Mutating a minibinder against the transcriptional regulator MraZ

The surface that the binder covered on MraZ, a transcriptional regulator from Bacteroidota, was made of helices, strands and the loops between them. The helices offered mostly leucines and aromatic rings, while the strands and loops added polar and charged side chains. The binder was a helical protein of 67 residues.

The target sequence, possibly one domain of the protein, was: MTGFLGEYEATLDAKGRFLLPTGFRKQLGEADSHQFVLNRGFEKCLSLYPMSEWMPLFEQLKKLNDFDPQVRAFKRYFLAGATLVELDSASRILLPKHLMEYAGLSRDIVLAANTNKIEIWDKQKYQALFDNFSAEAFSQLASKVMGGDQP

The starting design was: SEEELNDFVSQVMKVGEKYGAPEQAAPALMHALEQGNVEQMFEGLSKSADLTDEEKRELAEVYRAAQ

Modelled complex:
């Protein structure tokens, strides 16, 4: 069985690094302990794939007909954003600036499992996904965060 | 089939170009590719918040043609 479970908050440092949460690190197989592919997500987020999940997708792309101009356009957009990233010795990942800009990331981010990958979202944007269903609860939570010194 | 997948990818990218946003269509197709078949790819695209209702309607026509 492959796949990720869970949702974790993290903080980007000044260089754009974040600590990969222990919960996700424990879910990795030995072969995926340090290498990932980072790419633009379907929505305004980033997709972080373990290499073992990326390779099957890459193999599917190779089967597409490169003589088709639309296939070439798709591959250009898809692959141009894809970046190999590795955990450093402190289990941190560095996000390239252009991908942080794509996703609109600020200091506070959320890492959310999505089957065979981890999505990286700006925390405020991620919370806003749920506002369509619970605006009053979100407003109350935001008021608590904004109204107090950090306890 | 490989031909059906290629045609689906080609037509989705054409819709993205038609509405001036191929860079939005490509990430959506990437997410859909994770589904592994055309039906699941269409379902993923139909849920996109980045696509307009017009884009979704044209994609529905592409999906029906791929059947």
């Amino acid at each position: 069985m492959t796949g990720f479970l869970g949702e974790y908050e993290a903080t980007l440092d000044a260089k754009g690094r974040f600590l990969l949460p222990t919960g996700f690190r424990k879910q990795l197989g030995e072969a995926d302990s340090h290498q990932f592919v980072l790419n633009r997500g379907f929505e305004k987020c980033l997709s972080l794939y373990p290499m073992s999940e990326w390779m099957p997708l890459f193999e599917q792309l190779k089967k597409l007909n490169d003589f088709d101009p639309q296939v070439r356009a798709f591959k250009r957009y898809f692959l141009a954003g894809a970046t190999l990233v590795e955990l450093d010795s402190a289990s941190r990942i560095l996000l390239p600036k252009h991908l942080m800009e794509y996703a609109g990331l600020s200091r506070d981010i959320v890492l959310a499992a999505n089957t065979n990958k981890i999505e990286i979202w700006d925390k405020q944007k991620y919370q806003a996904l749920f506002d369509n269903f619970s605006a009053e609860a979100f407003s109350q939570l935001a008021s608590k965060v904004m109204g107090g010194d950090q306890p | 089939s490989e031909e059906e997948l290629n045609d689906f990818v080609s037509q989705v990218m054409k819709v993205g170009e038609k509405y001036g946003a191929p860079e939005q269509a490509a990430p959506a197709l990437m997410h859909a590719l994770e589904q592994g078949n055309v039906e699941q790819m269409f379902e993923g695209l139909s849920k996109s918040a980045d696509l307009t209702d017009e884009e979704k309607r044209e994609l529905a026509e592409v999906y029906r043609a791929a059947q």

Nothing was measured in the lab: every structure was a prediction, and every effect was judged from the computed interface. Each variant was built on the best design so far and compared with it. The starting design could not be placed on the target with confidence, so its residues had no contacts that could be trusted.

The first variant changed Leu5 to Ile in the binder's first helix. It was predicted to bind about as well as the starting design and was not kept. The pose remained uncertain after this exchange of similar hydrophobic side chains.

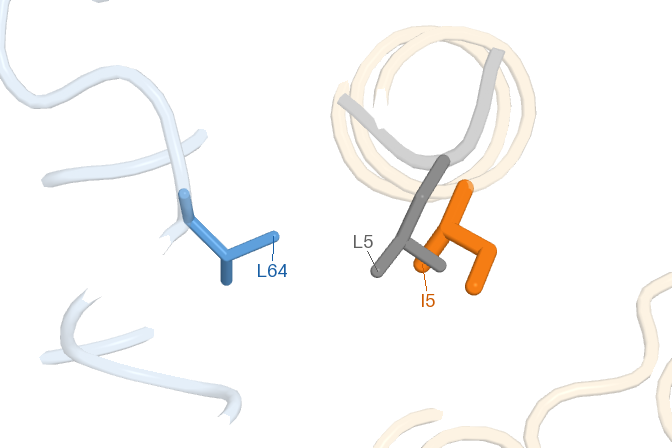
Leu5 to Ile near target Leu64, with the old side chain in gray, the new one in orange and the target's residues in blue. Here and below, any dashes link polar atoms that lie close in one sampled model; the discussion ignores those that don't recur across predictions.

Further along that helix, Met13 was changed to Ser. The prediction was a worse binder, still without a reliable placement. Serine offers much less nonpolar surface than methionine and favors helices less, and either could have mattered.

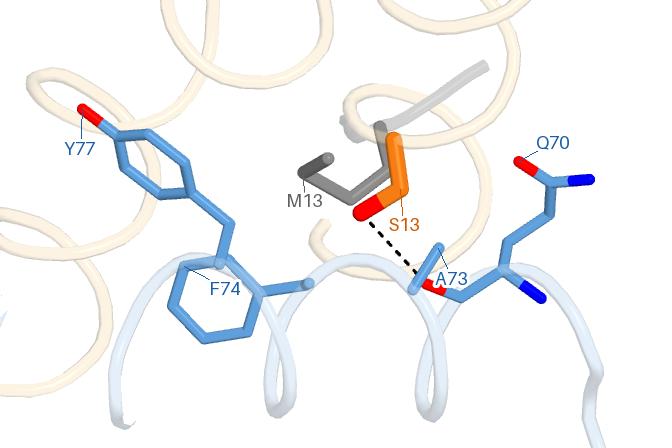
Met13 to Ser, with target Gln70, Ala73, Phe74 and Tyr77.

The next variant combined Asn6 to Ile and Glu17 to Tyr in the first helix with Glu34 to Tyr in the second. There was reason to expect weaker binding. Three polar side chains had become more hydrophobic together, and the pose was still unsettled, so no single mutation could be blamed.

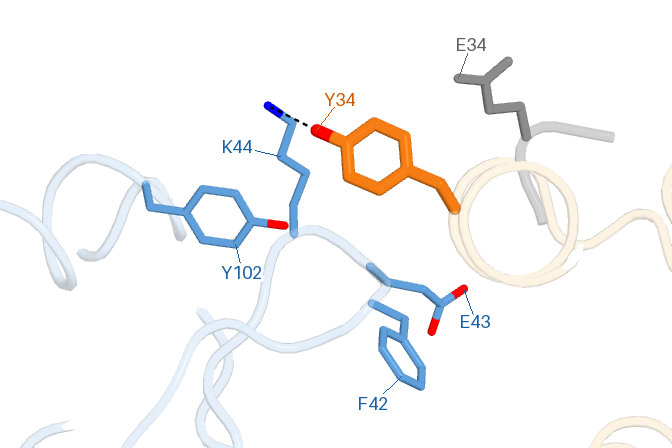
Glu34 to Tyr, with the old binder laid onto the new pose beside target Phe42, Glu43, Lys44 and Tyr102.

Met30, in the binder's second helix, was then changed to Leu. The calculation suggested essentially unchanged binding, and methionine stayed. This conservative swap did not resolve where the binder sat.

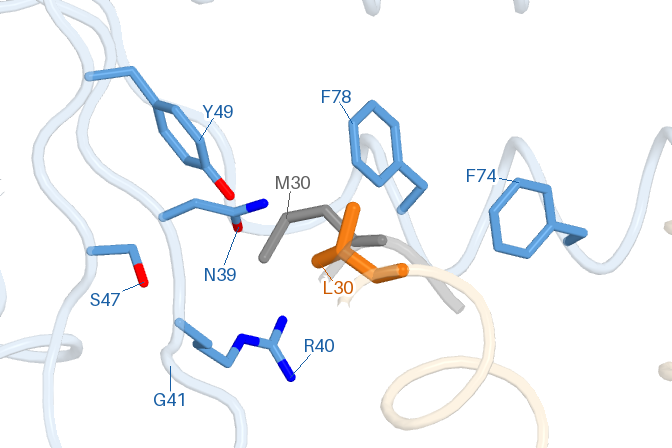
Met30 to Leu, with target residues including Arg40, Tyr49, Phe74 and Phe78.

Ala25, also in the second helix and without known contacts, was changed to Leu. Bearing this mutation, the binder was predicted to bind more strongly, and it became the best design so far. The complex now had a pose from which contacts could be read, yet Leu25 made no consistent contact with the target. It may have steadied the binder's own helices, but the interface did not explain the gain.

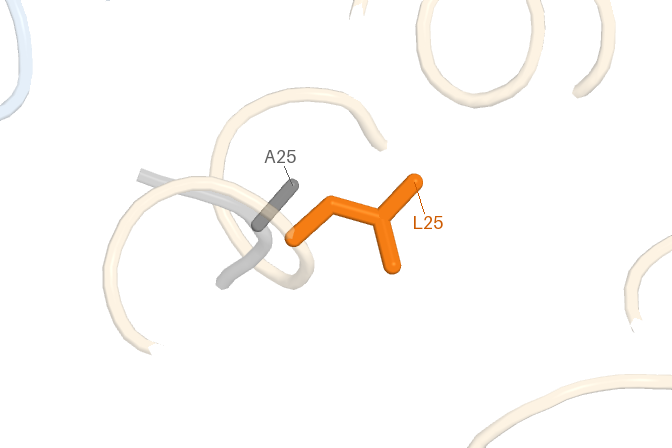
Ala25 to Leu, with no target residue close enough to be drawn.

Its neighbor Ala26, which rested against the target's Phe74 and Tyr77, was changed to Arg. In silico, this lowered affinity, and the mutation was dropped. The binder could no longer be placed reliably. A long, charged side chain probably did not fit where a methyl group had sat against aromatic rings.

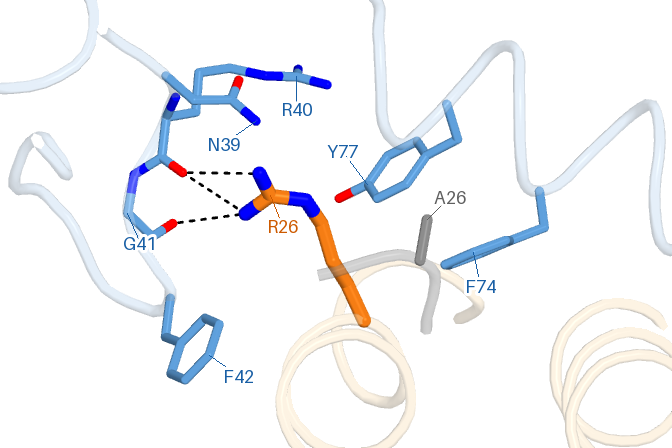
Ala26 to Arg, with target residues including Arg40, Phe42, Phe74 and Tyr77.

Binder Glu34 was next changed to Leu. The glutamate had formed a hydrogen bond with target Tyr49 and a salt bridge with Lys117, and had lain against both of them and Leu57. The variant was a weaker predicted hit than the best design so far, and its pose was uncertain. Leucine could have supplied nonpolar contact but neither polar interaction, which suggested that the carboxylate was the valuable part.

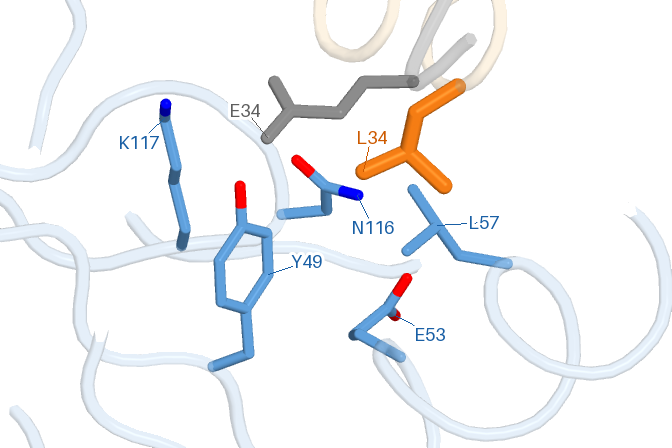
Glu34 to Leu, with target residues including Tyr49, Leu57 and Lys117.

Pro27, which only grazed the target's loop residues Gly41 and Phe42, was changed to Ile. The model gave a better binder, and Ile27 was carried forward alongside Leu25. The isoleucine packed against Phe42. The added hydrophobic contact may have helped, as may the removal of a proline, which cannot donate a backbone hydrogen bond within a helix.

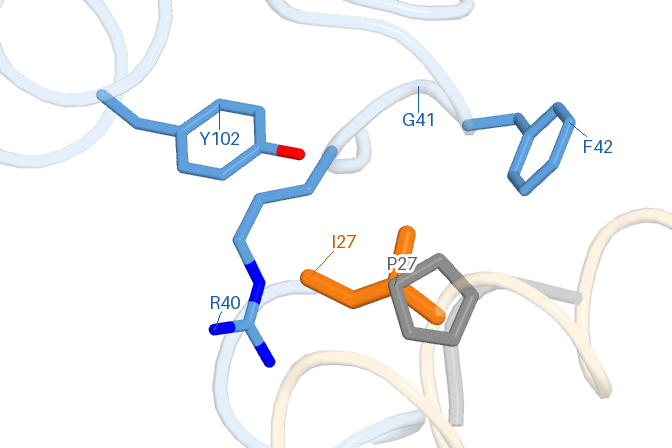
Pro27 to Ile, with target Arg40, Gly41, Phe42 and Tyr102.

Glu34, still engaged with the target's Tyr49, Leu57 and Lys117, was then changed to Arg. Binding was expected to be far weaker, and no dependable pose remained. Like leucine, arginine removed the carboxylate, and it would also have put a positive charge near Lys117. That repulsion was a plausible reason for the larger loss.

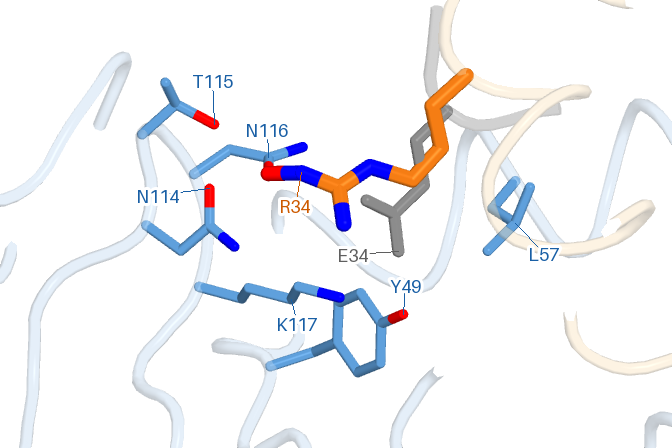
Glu34 to Arg, with target residues including Tyr49, Leu57, Asn116 and Lys117.

Leu5 to Ile was tried again, now in a design where the leucine lay against target Leu64. The result suggested little change in binding, so leucine was retained. Ile5 only brushed Leu64, which implied that close packing there contributed little.

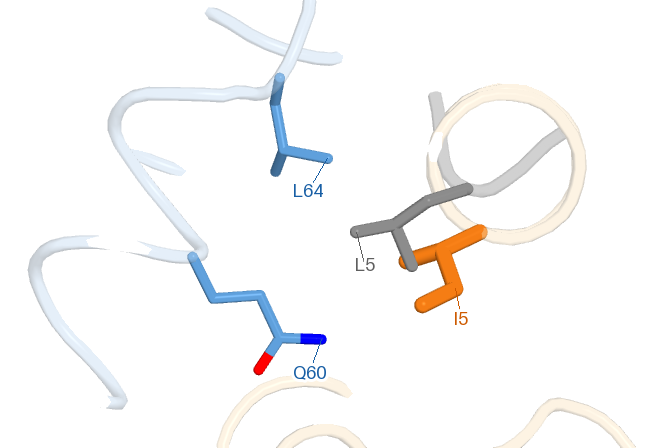
Leu5 to Ile, with target Gln60 and Leu64.

Another variant joined Val9 to Asn, Glu23 to Val and Glu34 to Ile. Val9 had packed against target Leu64 and Phe74, Glu23 had paired with Arg40 and leaned on Tyr77, and Glu34 had held its contacts with Tyr49, Leu57 and Lys117. With these mutations, the binder was predicted to bind far less strongly, and its placement became unreliable. The variant had put a polar group at a hydrophobic contact and removed the acidic partners of Arg40 and Lys117. The loss fitted the earlier results at position 34, but could not be divided among the mutations.

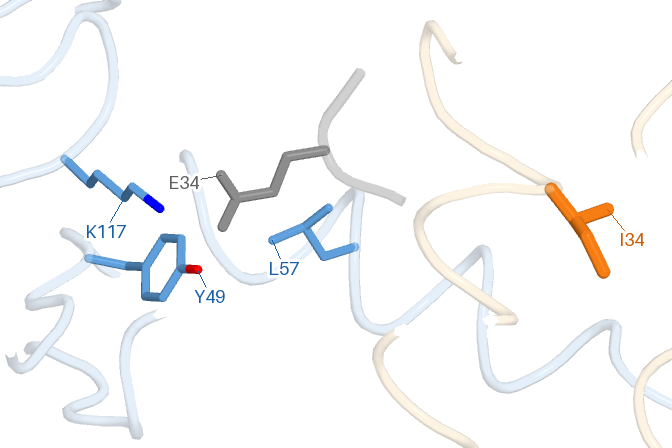
Glu34 to Ile, with the variant laid onto the earlier design's pose beside target Tyr49, Leu57 and Lys117.

Pro22, at the start of the binder's second helix and touching target Tyr77, was changed to Phe. Computed affinity hardly moved, and the mutation was not kept. Phe22 reached both Ala73 and Tyr77, and binder Ile27 and Met30 also met Tyr77. However, binder Met13 lost its contacts with Ala73 and Tyr77, and Glu23 lost its salt bridge to Arg40. The gains and losses seemed to cancel.

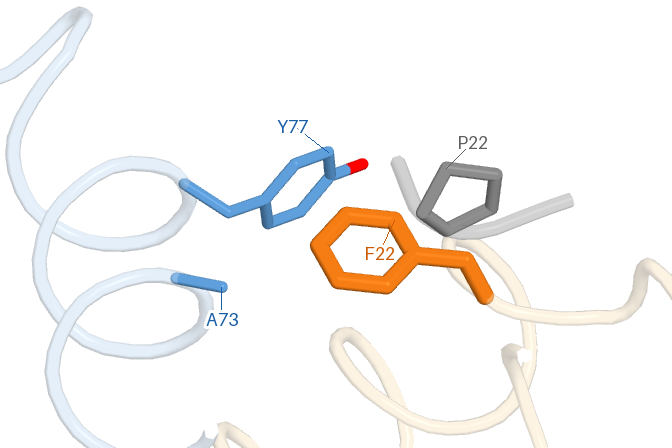
Pro22 to Phe, with target Ala73 and Tyr77.

Ala26, which in this design packed against target Tyr77, was changed to Gly. The variant was a weaker predicted hit than the best design so far. Gly26 made only a glancing contact with Phe74, and binder Ile27 shifted from the target's Phe42 to Arg40. Taken with the arginine result, this suggested that the position needed a small nonpolar side chain, enough to meet the rings without crowding them. Glycine may also have loosened the helix.

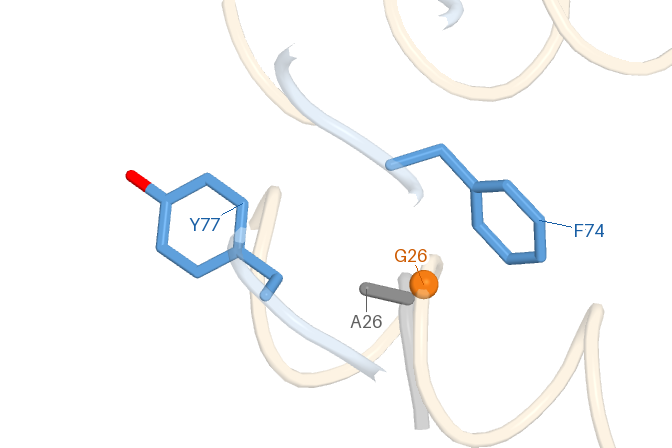
Ala26 to Gly, with target Phe74 and Tyr77.

Glu2 to Ala, Met30 to Gly and Gly44 to Ala were then made together. Glu2 had lain against target Lys63 in a salt bridge, Met30 had packed on Phe74 and Phe78, and Gly44, in the binder's third helix, had had no regular partner. The prediction was a better binder, and all three mutations were carried forward. Ala2 made no lasting contact, Gly30 only skimmed target Leu57, Phe74 and Phe78, and Ala44 lightly touched Phe42. Elsewhere, binder His31 gained hydrogen bonds to the target's Tyr49 and the backbone of Arg40, while Ile27 moved from Phe42 to Arg40.

Removing the bulk at position 30, which leucine had preserved, may have let the helix settle so that His31 could reach its partners. Alanine at 44 may instead have stabilized the third helix. No variant isolated any of these mutations, so the credit belonged to the set.

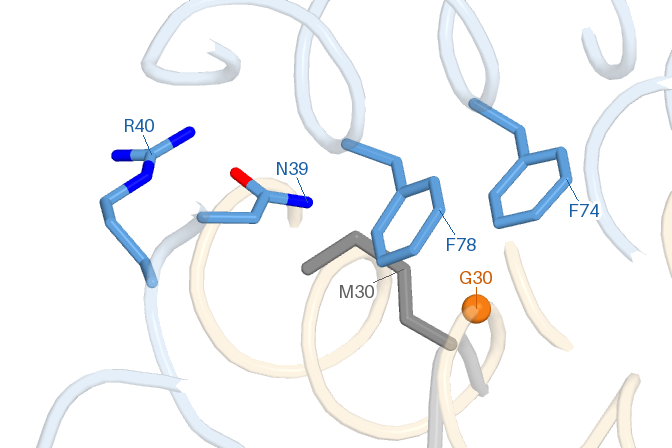
Met30 to Gly, with target Asn39, Arg40, Phe74 and Phe78.

Binder Asn6 was changed to Thr. The asparagine had rested on target Asn65 and formed hydrogen bonds with its backbone and with Asp68. Binding was expected to be neither stronger nor weaker, and asparagine stayed. Thr6 kept the interactions with Asn65 but not the bond to Asp68, and binder Leu5 lost contact with Leu64. Those lost contacts appeared dispensable here.

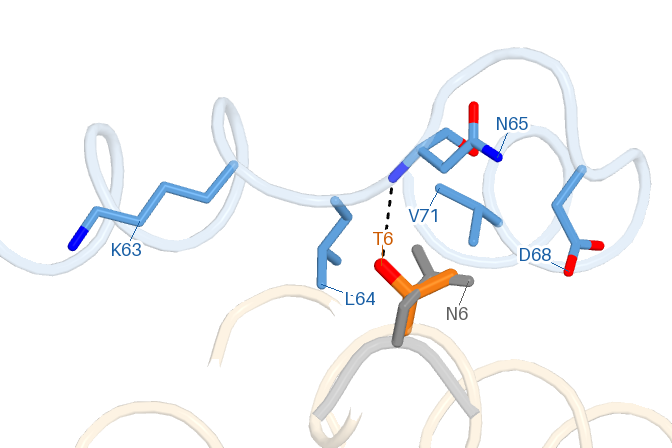
Asn6 to Thr, with target residues including Leu64, Asn65 and Asp68.

Ala28, which sat against target Phe42, was changed to Met. The calculation suggested better binding, and the mutation was kept. Met28 had the same partner, so no new contact explained the gain, although a longer, flexible side chain could have covered more of the ring.

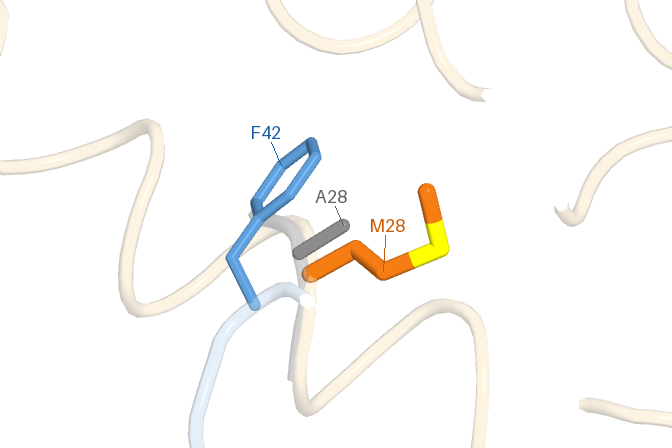
Ala28 to Met, with target Phe42.

That variant was the best design overall, with a confidently modelled interface and far better predicted binding than the start. It carried Glu2 to Ala, Ala25 to Leu, Pro27 to Ile, Ala28 to Met, Met30 to Gly and Gly44 to Ala.

Its sequence was: SAEELNDFVSQVMKVGEKYGAPEQLAIMLGHALEQGNVEQMFEALSKSADLTDEEKRELAEVYRAAQ

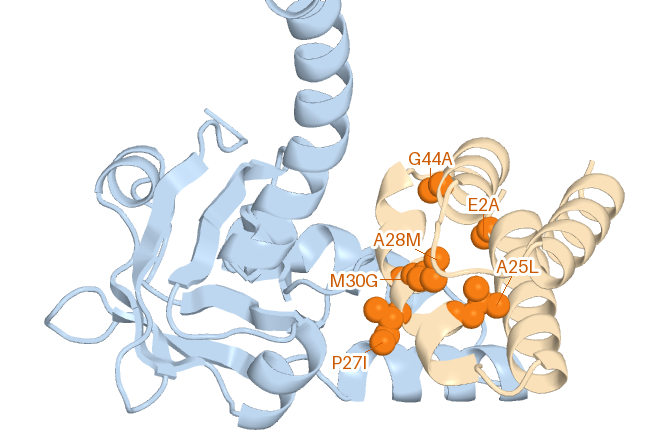
The whole final complex, with the target in pale blue, the binder in pale orange and the side chains that differ from the start as orange spheres.

The predictions favored a binder that covered the target's hydrophobic patches with well-fitted nonpolar side chains. Binder Val9, Met13, Pro22, Ala26 and Leu29 lay over the patch formed by target Leu64, Phe74 and Tyr77, and position 26 did best with alanine. Binder Met28 met Phe42, Ile27 met Arg40 and Tyr102, and Leu33, never varied, met Leu57, Gln60 and Leu61. Leucine was also favored at 25, away from the target, and glycine at 30 only in company with alanines at 2 and 44.

Among the polar contacts, the predictions most clearly favored glutamate at binder position 34, facing target Tyr49 and Lys117. Binder His31 bonded to those same residues and to the backbone of Arg40, and Glu23 paired with the Arg40 side chain, though neither was tested alone. Positions 5, 6 and 22 tolerated the single mutations tried without gaining from them. The changes to avoid, on these predictions, were a hydrophobic or positive side chain at 34, arginine or glycine at 26, serine at 13 and a return to proline at 27.